# Antibody variants against the Der KH-like domain

The target was the KH-like domain of the GTPase Der from Hahella chejuensis.

Target sequence: AKWSTNQLTTLLEDAVSQHQPPMVNGRRIKLRYAHQGGSNPPLIIVHGNQTDALPNSYKRYLENTFRKVLKVVGTPIRFEFRSGE

Starting Fv, numbered sequentially along each chain: VH: QVQLVQSGAEVKKPGASVKVSCKAFGYTFDEYTIHWVRQAPGQGLEWVGWIIPRLGYTRYAQKFQGRVTMTRDTSISTAYMELSRLRSDDTAVYYCARGLGIGSTGILGYWGQGTMVTVSS VL: DIQMTQSPSSVSASVGDRVTIACQASQSIGDDLNWYQQRPGKAPQLLIYKASTLQSGVPSRFSGSGSGTDFTLTINSLQPEDFATYYCQQSFTTPITFGGGTKLEIK

This is the structural model for those sequences.
Amino acid sequence: AKWSTNQLTTLLEDAVSQHQPPMVNGRRIKLRYAHQGGSNPPLIIVHGNQTDALPNSYKRYLENTFRKVLKVVGTPIRFEFRSGE
Amino acid sequence: QVQLVQSGAEVKKPGASVKVSCKAFGYTFDEYTIHWVRQAPGQGLEWVGWIIPRLGYTRYAQKFQGRVTMTRDTSISTAYMELSRLRSDDTAVYYCARGLGIGSTGILGYWGQGTMVTVSS
Amino acid sequence: DIQMTQSPSSVSASVGDRVTIACQASQSIGDDLNWYQQRPGKAPQLLIYKASTLQSGVPSRFSGSGSGTDFTLTINSLQPEDFATYYCQQSFTTPITFGGGTKLEIK
Repeated sequence: AKWSTNQLTTLLEDAVSQHQPPMVNGRRIKLRYAHQGGSNPPLIIVHGNQTDALPNSYKRYLENTFRKVLKVVGTPIRFEFRSGE
Repeated sequence: QVQLVQSGAEVKKPGASVKVSCKAFGYTFDEYTIHWVRQAPGQGLEWVGWIIPRLGYTRYAQKFQGRVTMTRDTSISTAYMELSRLRSDDTAVYYCARGLGIGSTGILGYWGQGTMVTVSS
Repeated sequence: DIQMTQSPSSVSASVGDRVTIACQASQSIGDDLNWYQQRPGKAPQLLIYKASTLQSGVPSRFSGSGSGTDFTLTINSLQPEDFATYYCQQSFTTPITFGGGTKLEIK
């Protein structure tokens, strides 16, 4: 399956609007966009600030949201969280 | 030129359903969210929900959950909102609106002309 | 849900006046505050987004400021076409919510 940056980022915005990322070190973690970084299996890359500090529970929330909505049959989806612009 | 053109006014009895359409022009339809917002006569604005057209994914305000269904047909660049089990306090103008895009999905940049839905005995 | 409170609910003013409309969020929304103008019988139109950015085509007499919970829309040198109802709206969390509106009437 292939997904555009627009689709993935819009879904990220929906997920964040439902449940905001936490404050870490006095700053709210901002997640700015998502895109597909590979296939077989699909890799979704989420970009933001302070993503190394995201709690595992929040990462799991995002991953579960994406898996539910994208409805990929028979293929696991991998996720990476990257900091920097 | 971005334009959203909605279907015409509807008069319904309590208990019926209504389906309002919103046809998009002047942009790539499935790249932007479509919101639905209503306004009862003389009242403020109330968000009903949104749809991500390429995914068919919807989010509804809790008050409408179970009564509203938002859909789209990307081949004709058209979004739909269906509201069921209508009651008199659903009387309102229903607007569709397009989000501004990535990073601004919740900002309602372009609005349809509105569709008056009147629910009366 | 985030409640948006506008004040005043109405204001009467003359052409050339400076008018200020306030909007308060029930919790911090950063700069995710947008302003809309609605003329009678018309759909709302986006005026300002992200607290202070003017939408394309909006005259410079309109300005927005604020962050967190307290926001202001200012109209400098009011014109006849500015008599309308103004709504604030938060885009921080769903459900998206609007203020109750401020009706600006000609004195």

All structures and binding effects described here were predicted by computation, not measured at the bench.

## Heavy Arg59→Gly

In the starting design, the first reference, heavy Arg59 formed a salt bridge with target Asp14 and a hydrogen bond to target Gln18. The change likely made a far looser binder, according to the prediction. No reliable pose emerged, suggesting that the arginine had been an anchor.

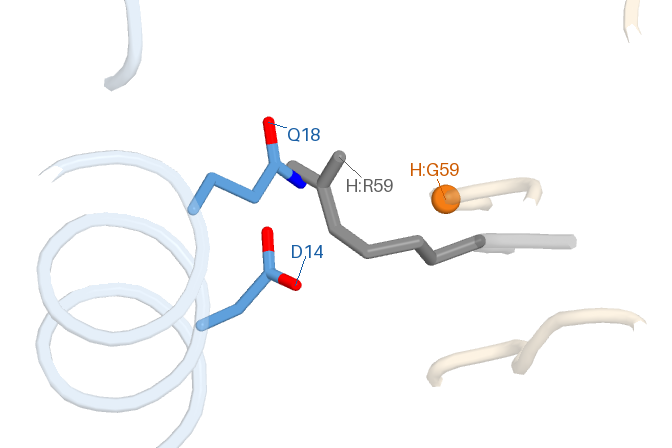
Heavy Arg59→Gly beside target Asp14 and Gln18, with the old side chain gray, the new residue orange and target residues blue. Dashes in these pictures mark polar contacts in a single prediction; the description keeps to bonds found in a majority of the models.

## Heavy Ile52→His + heavy Arg54→Val

Heavy Ile52 rested against target Thr10, and heavy Arg54 against target Gln7. The pair read as a loss for predicted binding. Histidine hydrogen-bonded to Thr10 and valine still met Gln7, but heavy Trp50 and Tyr57 lost their hydrogen bonds to target Asp14, a possible source of the cost.

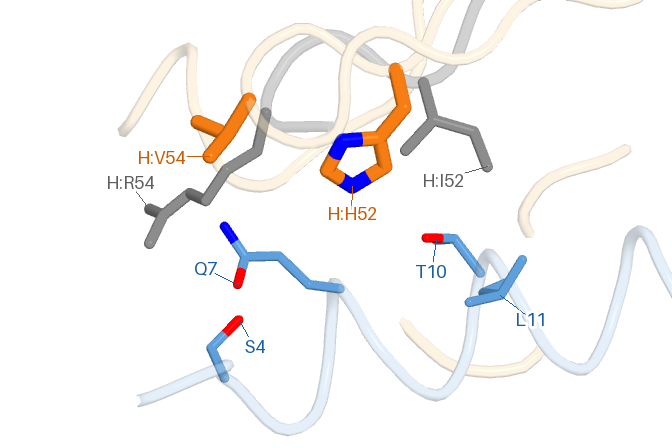
Heavy Ile52→His + heavy Arg54→Val near target Gln7, Thr10 and Leu11.

## Heavy Tyr57→Val + heavy Ile102→Arg

Heavy Tyr57 hydrogen-bonded to target Asp14 and touched target Val69, while heavy Ile102 lay against target Asn6 and Thr9. These changes appeared to impair modelled binding. Arginine reached target Tyr33, and valine kept only the Val69 contact. Losing the bond to Asp14 may have outweighed new light-chain salt bridges to target Lys30.

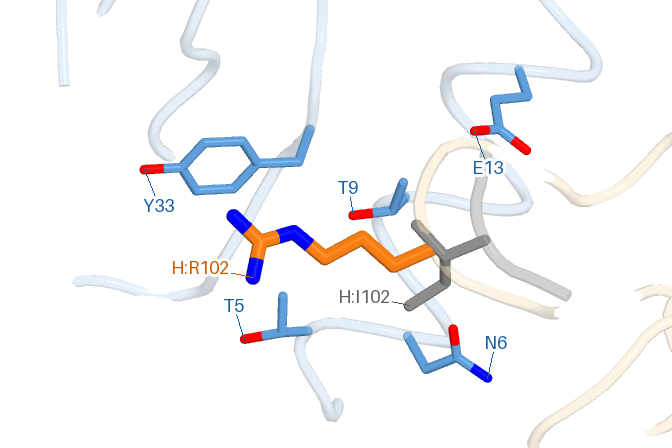
Heavy Ile102→Arg near target Asn6, Thr9 and Tyr33.

## Heavy Gly103→Arg + light Thr94→Ser

The backbone of heavy Gly103 hydrogen-bonded to target Glu13, and light Thr94 bonded to target Ser17 and Gln18. The variant was predicted to be a far tighter binder and became the reference. Arginine lay against target Tyr33 and hydrogen-bonded to it, whereas serine only grazed the target. The new reach plausibly helped, although neither change was tested alone.

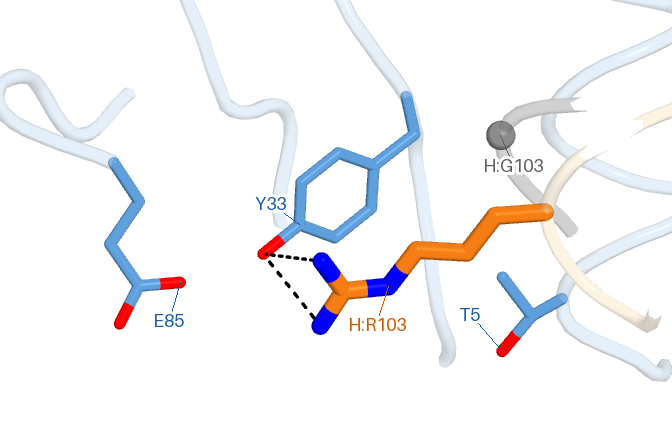
Heavy Gly103→Arg near target Thr5, Tyr33 and Glu85, with the old binder laid onto the new pose.

## Heavy Arg103→Phe

Heavy Arg103 offered target Tyr33 both surface contact and a hydrogen bond. Its replacement amounted to a loss for computed binding. Phenylalanine touched target Thr5 and Tyr33 but could not supply that bond, suggesting that bulk alone was insufficient.

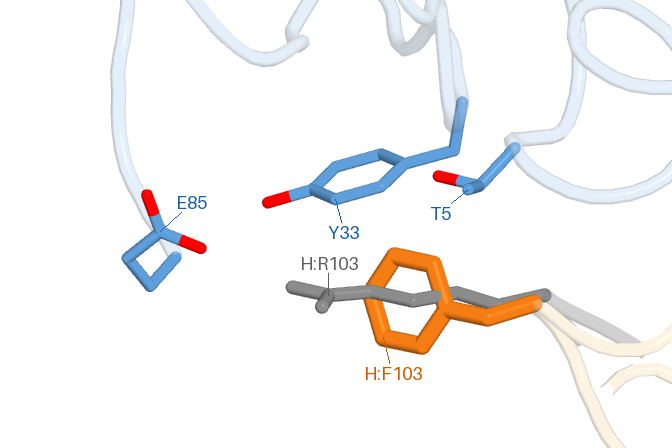
Heavy Arg103→Phe near target Thr5, Tyr33 and Glu85.

## Heavy Arg54→Asp + light Ser94→Thr

Heavy Arg54 bonded to the backbone of target Lys2 and leaned on target Gln7, while light Ser94 skimmed target Glu13 and Ser17. The changes appeared to weaken binding in the model. Threonine hydrogen-bonded to Ser17, but aspartate scarcely reached the target and was perhaps too short to stand in for arginine.

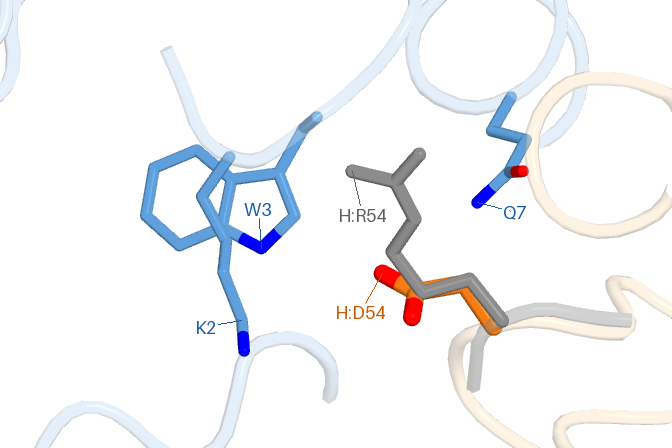
Heavy Arg54→Asp near target Lys2, Trp3 and Gln7.

## Heavy Leu55→Trp + heavy Ser104→Tyr

Heavy Leu55 sat against target Leu70, and heavy Ser104 brushed target Asn6. The pair was expected to make a looser binder than the reference. Tryptophan spread across target Trp3, Gln7, Leu11, Val69 and Leu70, while tyrosine found no lasting partner. The broader contact did not explain the decline.

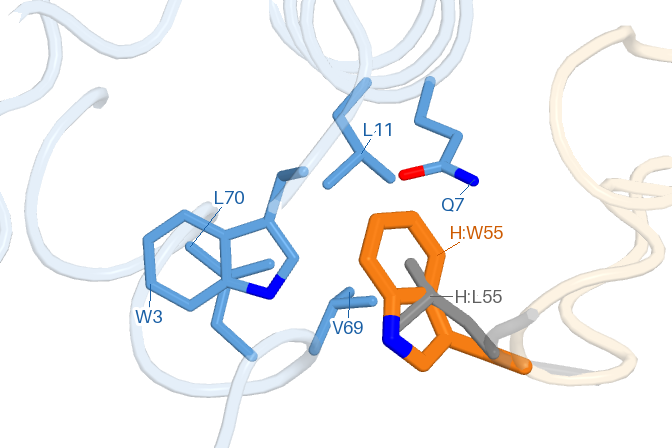
Heavy Leu55→Trp near target Trp3, Gln7, Leu11, Val69 and Leu70.

## Light Thr93→Ala + light Ser94→Leu

Both light-chain residues grazed target Ser17, and Ser94 also brushed target Glu13. The prediction pointed to a slight loss for binding. Leucine settled against target Asp14 and Ser17, and alanine made no stable contact. A hydrocarbon side chain may have suited this polar patch poorly.

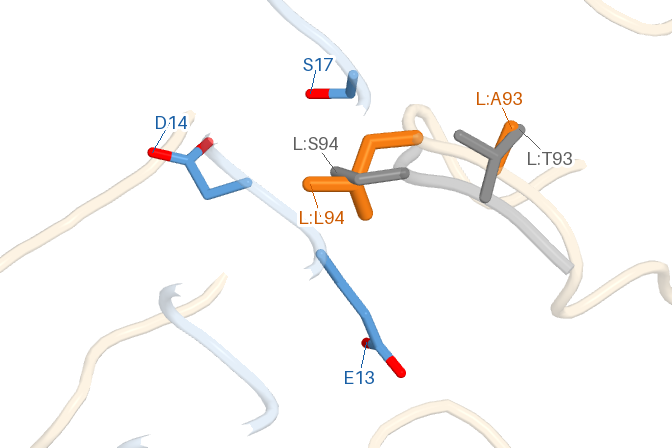
Light Thr93→Ala + light Ser94→Leu near target Glu13, Asp14 and Ser17.

## Heavy Glu31→Asn + heavy Tyr57→Trp

Heavy Glu31 bonded through its backbone to target Ser4, while heavy Tyr57 covered target Leu11 and Val69 and hydrogen-bonded to target Asp14. The changes seemed to impair predicted binding. Asparagine preserved the Ser4 contacts, and tryptophan kept the hydrophobic ones but lost the Asp14 bond. The missing hydroxyl was the likelier cause.

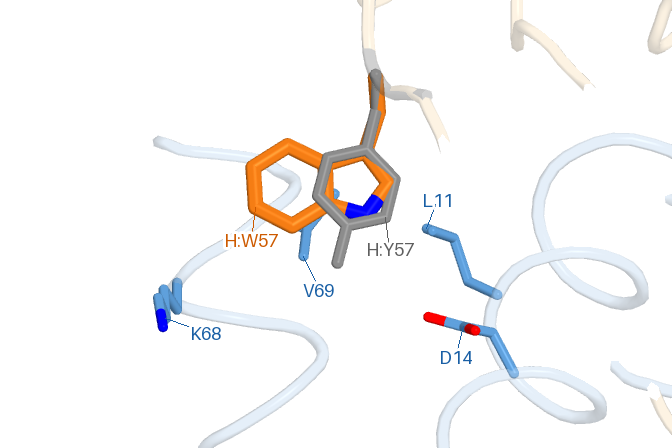
Heavy Tyr57→Trp near target Leu11, Asp14 and Val69.

## Heavy Glu31→Asp + heavy Gly106→Arg

Heavy Glu31 touched target Ser4, whereas heavy Gly106 had no consistent partner. The variant was computed to be a tighter binder and became the reference. Aspartate retained the Ser4 contacts, and arginine formed a salt bridge with target Glu13. This charge pairing probably contributed, although the changes came together and heavy Arg54 also gained a hydrogen bond to target Gln7.

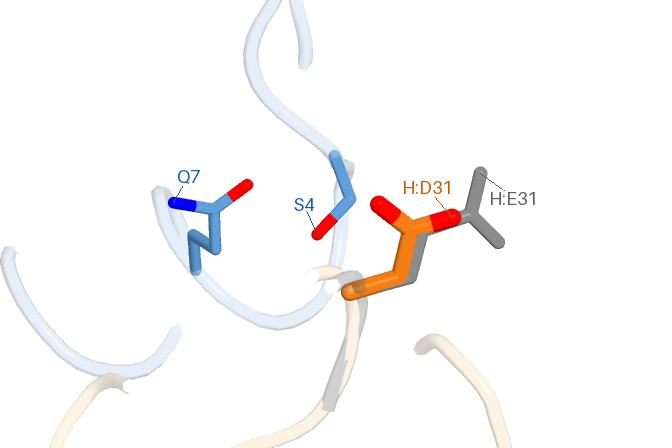
Heavy Glu31→Asp near target Ser4 and Gln7.

## Heavy Ile102→Glu

Heavy Ile102 lay against target Thr5 and Asn6, with its backbone bonded to the latter. The change counted as a slight gain for modelled binding and was carried forward. Glutamate kept the Thr5 contact and the bond between backbones but added no partner, so the contacts left the gain unexplained.

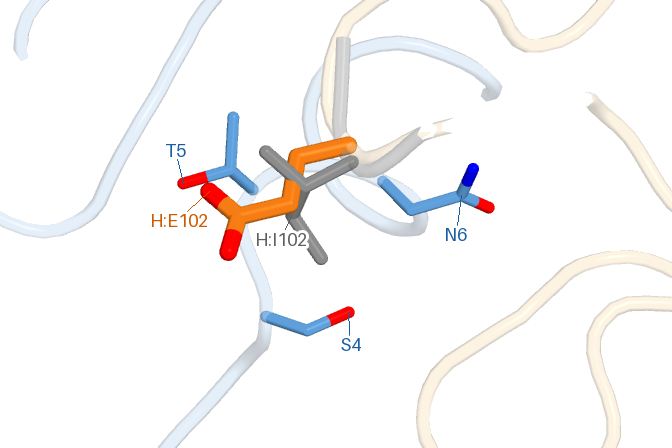
Heavy Ile102→Glu near target Ser4, Thr5 and Asn6.

## Heavy Thr105→Gln + light Ser94→Tyr

Heavy Thr105 touched target Asn6 and Thr9 and hydrogen-bonded to target Glu13, while light Ser94 skimmed target Ser17. The pair appeared to reduce predicted affinity. Glutamine bonded to the Asn6 backbone and the new tyrosine to Glu13, while heavy Tyr57 lost its bond to target Asp14. The larger residues may have disturbed the polar network.

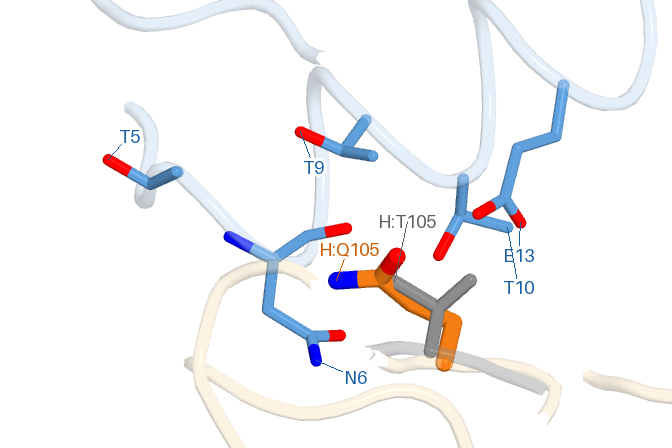
Heavy Thr105→Gln near target Asn6, Thr9, Thr10 and Glu13.

## Heavy Arg59→Ser + heavy Arg103→Tyr

Heavy Arg59 paired with target Asp14, and heavy Arg103 hydrogen-bonded to target Tyr33. By the prediction, replacing both likely made a looser binder. Serine hardly reached Asp14, and tyrosine met target Thr5 and Tyr33 without a hydrogen bond. Either missing interaction could have been responsible.

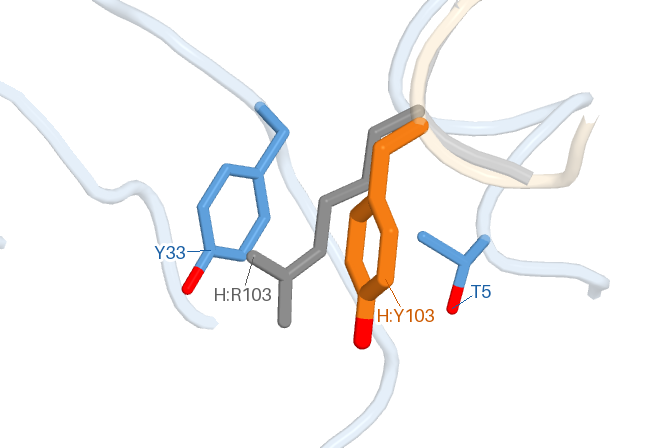
Heavy Arg103→Tyr near target Thr5 and Tyr33.

## Heavy Thr33→Pro + heavy Thr105→Val

Heavy Thr33 hydrogen-bonded to target Asn6 and Thr10, and heavy Thr105 to target Glu13. This variant registered as a large loss for computed binding. Both new residues still touched the target, but those bonds vanished. Neither has a hydroxyl, and proline also lacks a backbone NH, so the failure to satisfy polar partners was a plausible cause.

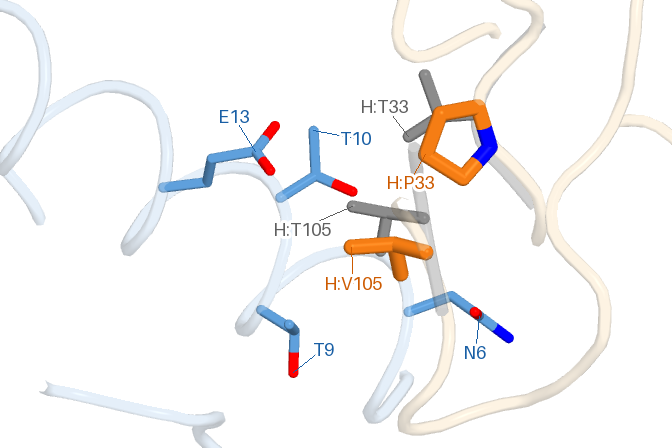
Heavy Thr33→Pro + heavy Thr105→Val near target Asn6, Thr9, Thr10 and Glu13.

## Heavy Asp31→Leu + heavy Arg59→Tyr

Heavy Asp31 contacted target Ser4, while heavy Arg59 bridged to target Asp14 and touched target Gln18. The changes appeared to impair binding in the model. Leucine maintained the Ser4 contacts, but tyrosine only brushed Asp14. As with the other replacements of Arg59, the lost salt bridge was the likely cost.

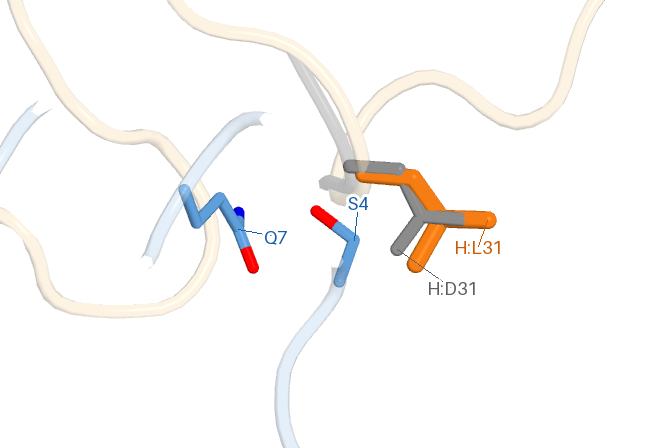
Heavy Asp31→Leu near target Ser4 and Gln7.

## Heavy Asp31→Gln

Heavy Asp31 rested on target Ser4 and bonded to it through the backbone. The change was predicted to leave binding neither appreciably tighter nor looser, and the reference stood. Glutamine kept both contacts, although heavy Arg54 lost its bond to target Gln7. Reliance on the backbone probably made this position tolerant.

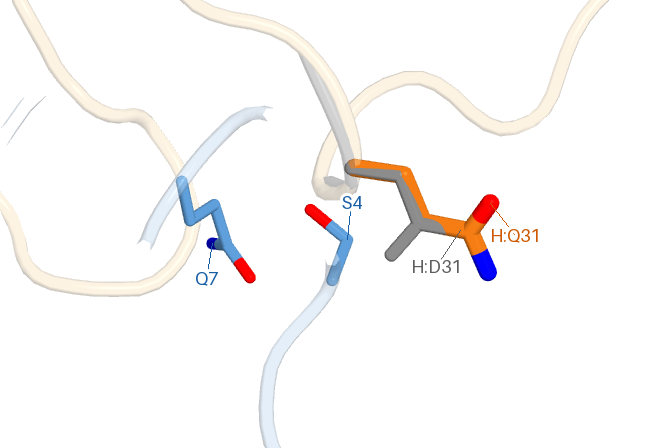
Heavy Asp31→Gln near target Ser4 and Gln7.

## The resulting design

The best design carried heavy Glu31→Asp + heavy Ile102→Glu + heavy Gly103→Arg + heavy Gly106→Arg + light Thr94→Ser. It was predicted to bind far better than the start, with a confidently modelled interface.

Final sequence: VH: QVQLVQSGAEVKKPGASVKVSCKAFGYTFDDYTIHWVRQAPGQGLEWVGWIIPRLGYTRYAQKFQGRVTMTRDTSISTAYMELSRLRSDDTAVYYCARGLGERSTRILGYWGQGTMVTVSS VL: DIQMTQSPSSVSASVGDRVTIACQASQSIGDDLNWYQQRPGKAPQLLIYKASTLQSGVPSRFSGSGSGTDFTLTINSLQPEDFATYYCQQSFTSPITFGGGTKLEIK

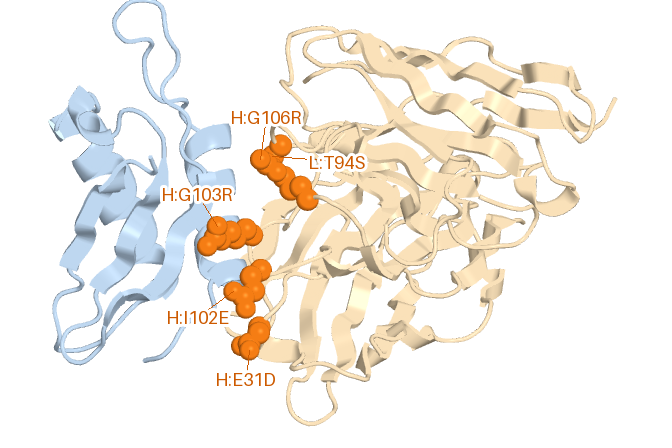
The final complex, with the target pale blue, the binder pale orange and side chains that differ from the start as orange spheres.

## What the target wanted from a binder

The predictions favored an interface carried mainly by the heavy chain, with charged and hydrogen-bonding partners for the target's helix. Arginines at heavy 59 and 106 met target Asp14 and Glu13, respectively, and another at heavy 103 bonded to target Tyr33 on a strand. Tyrosine at heavy 57 combined a bond to Asp14 with cover for target Leu11 and Val69. Threonines at heavy 33 and 105 supplied compact hydroxyl-bearing side chains for target Asn6, Thr10 and Glu13.

Around this core, the predictions favored keeping heavy Ile52, Arg54 and Leu55 and a small serine at light 94. Heavy 31 and 102 bonded through their backbones and allowed some variation. Changes to avoid were those that removed a partner of target Asp14, put an aromatic ring at heavy 103 or stripped the two threonines of their hydroxyls. Many of these preferences rested on paired changes, but added bulk repeatedly failed to compensate for lost polar bonds.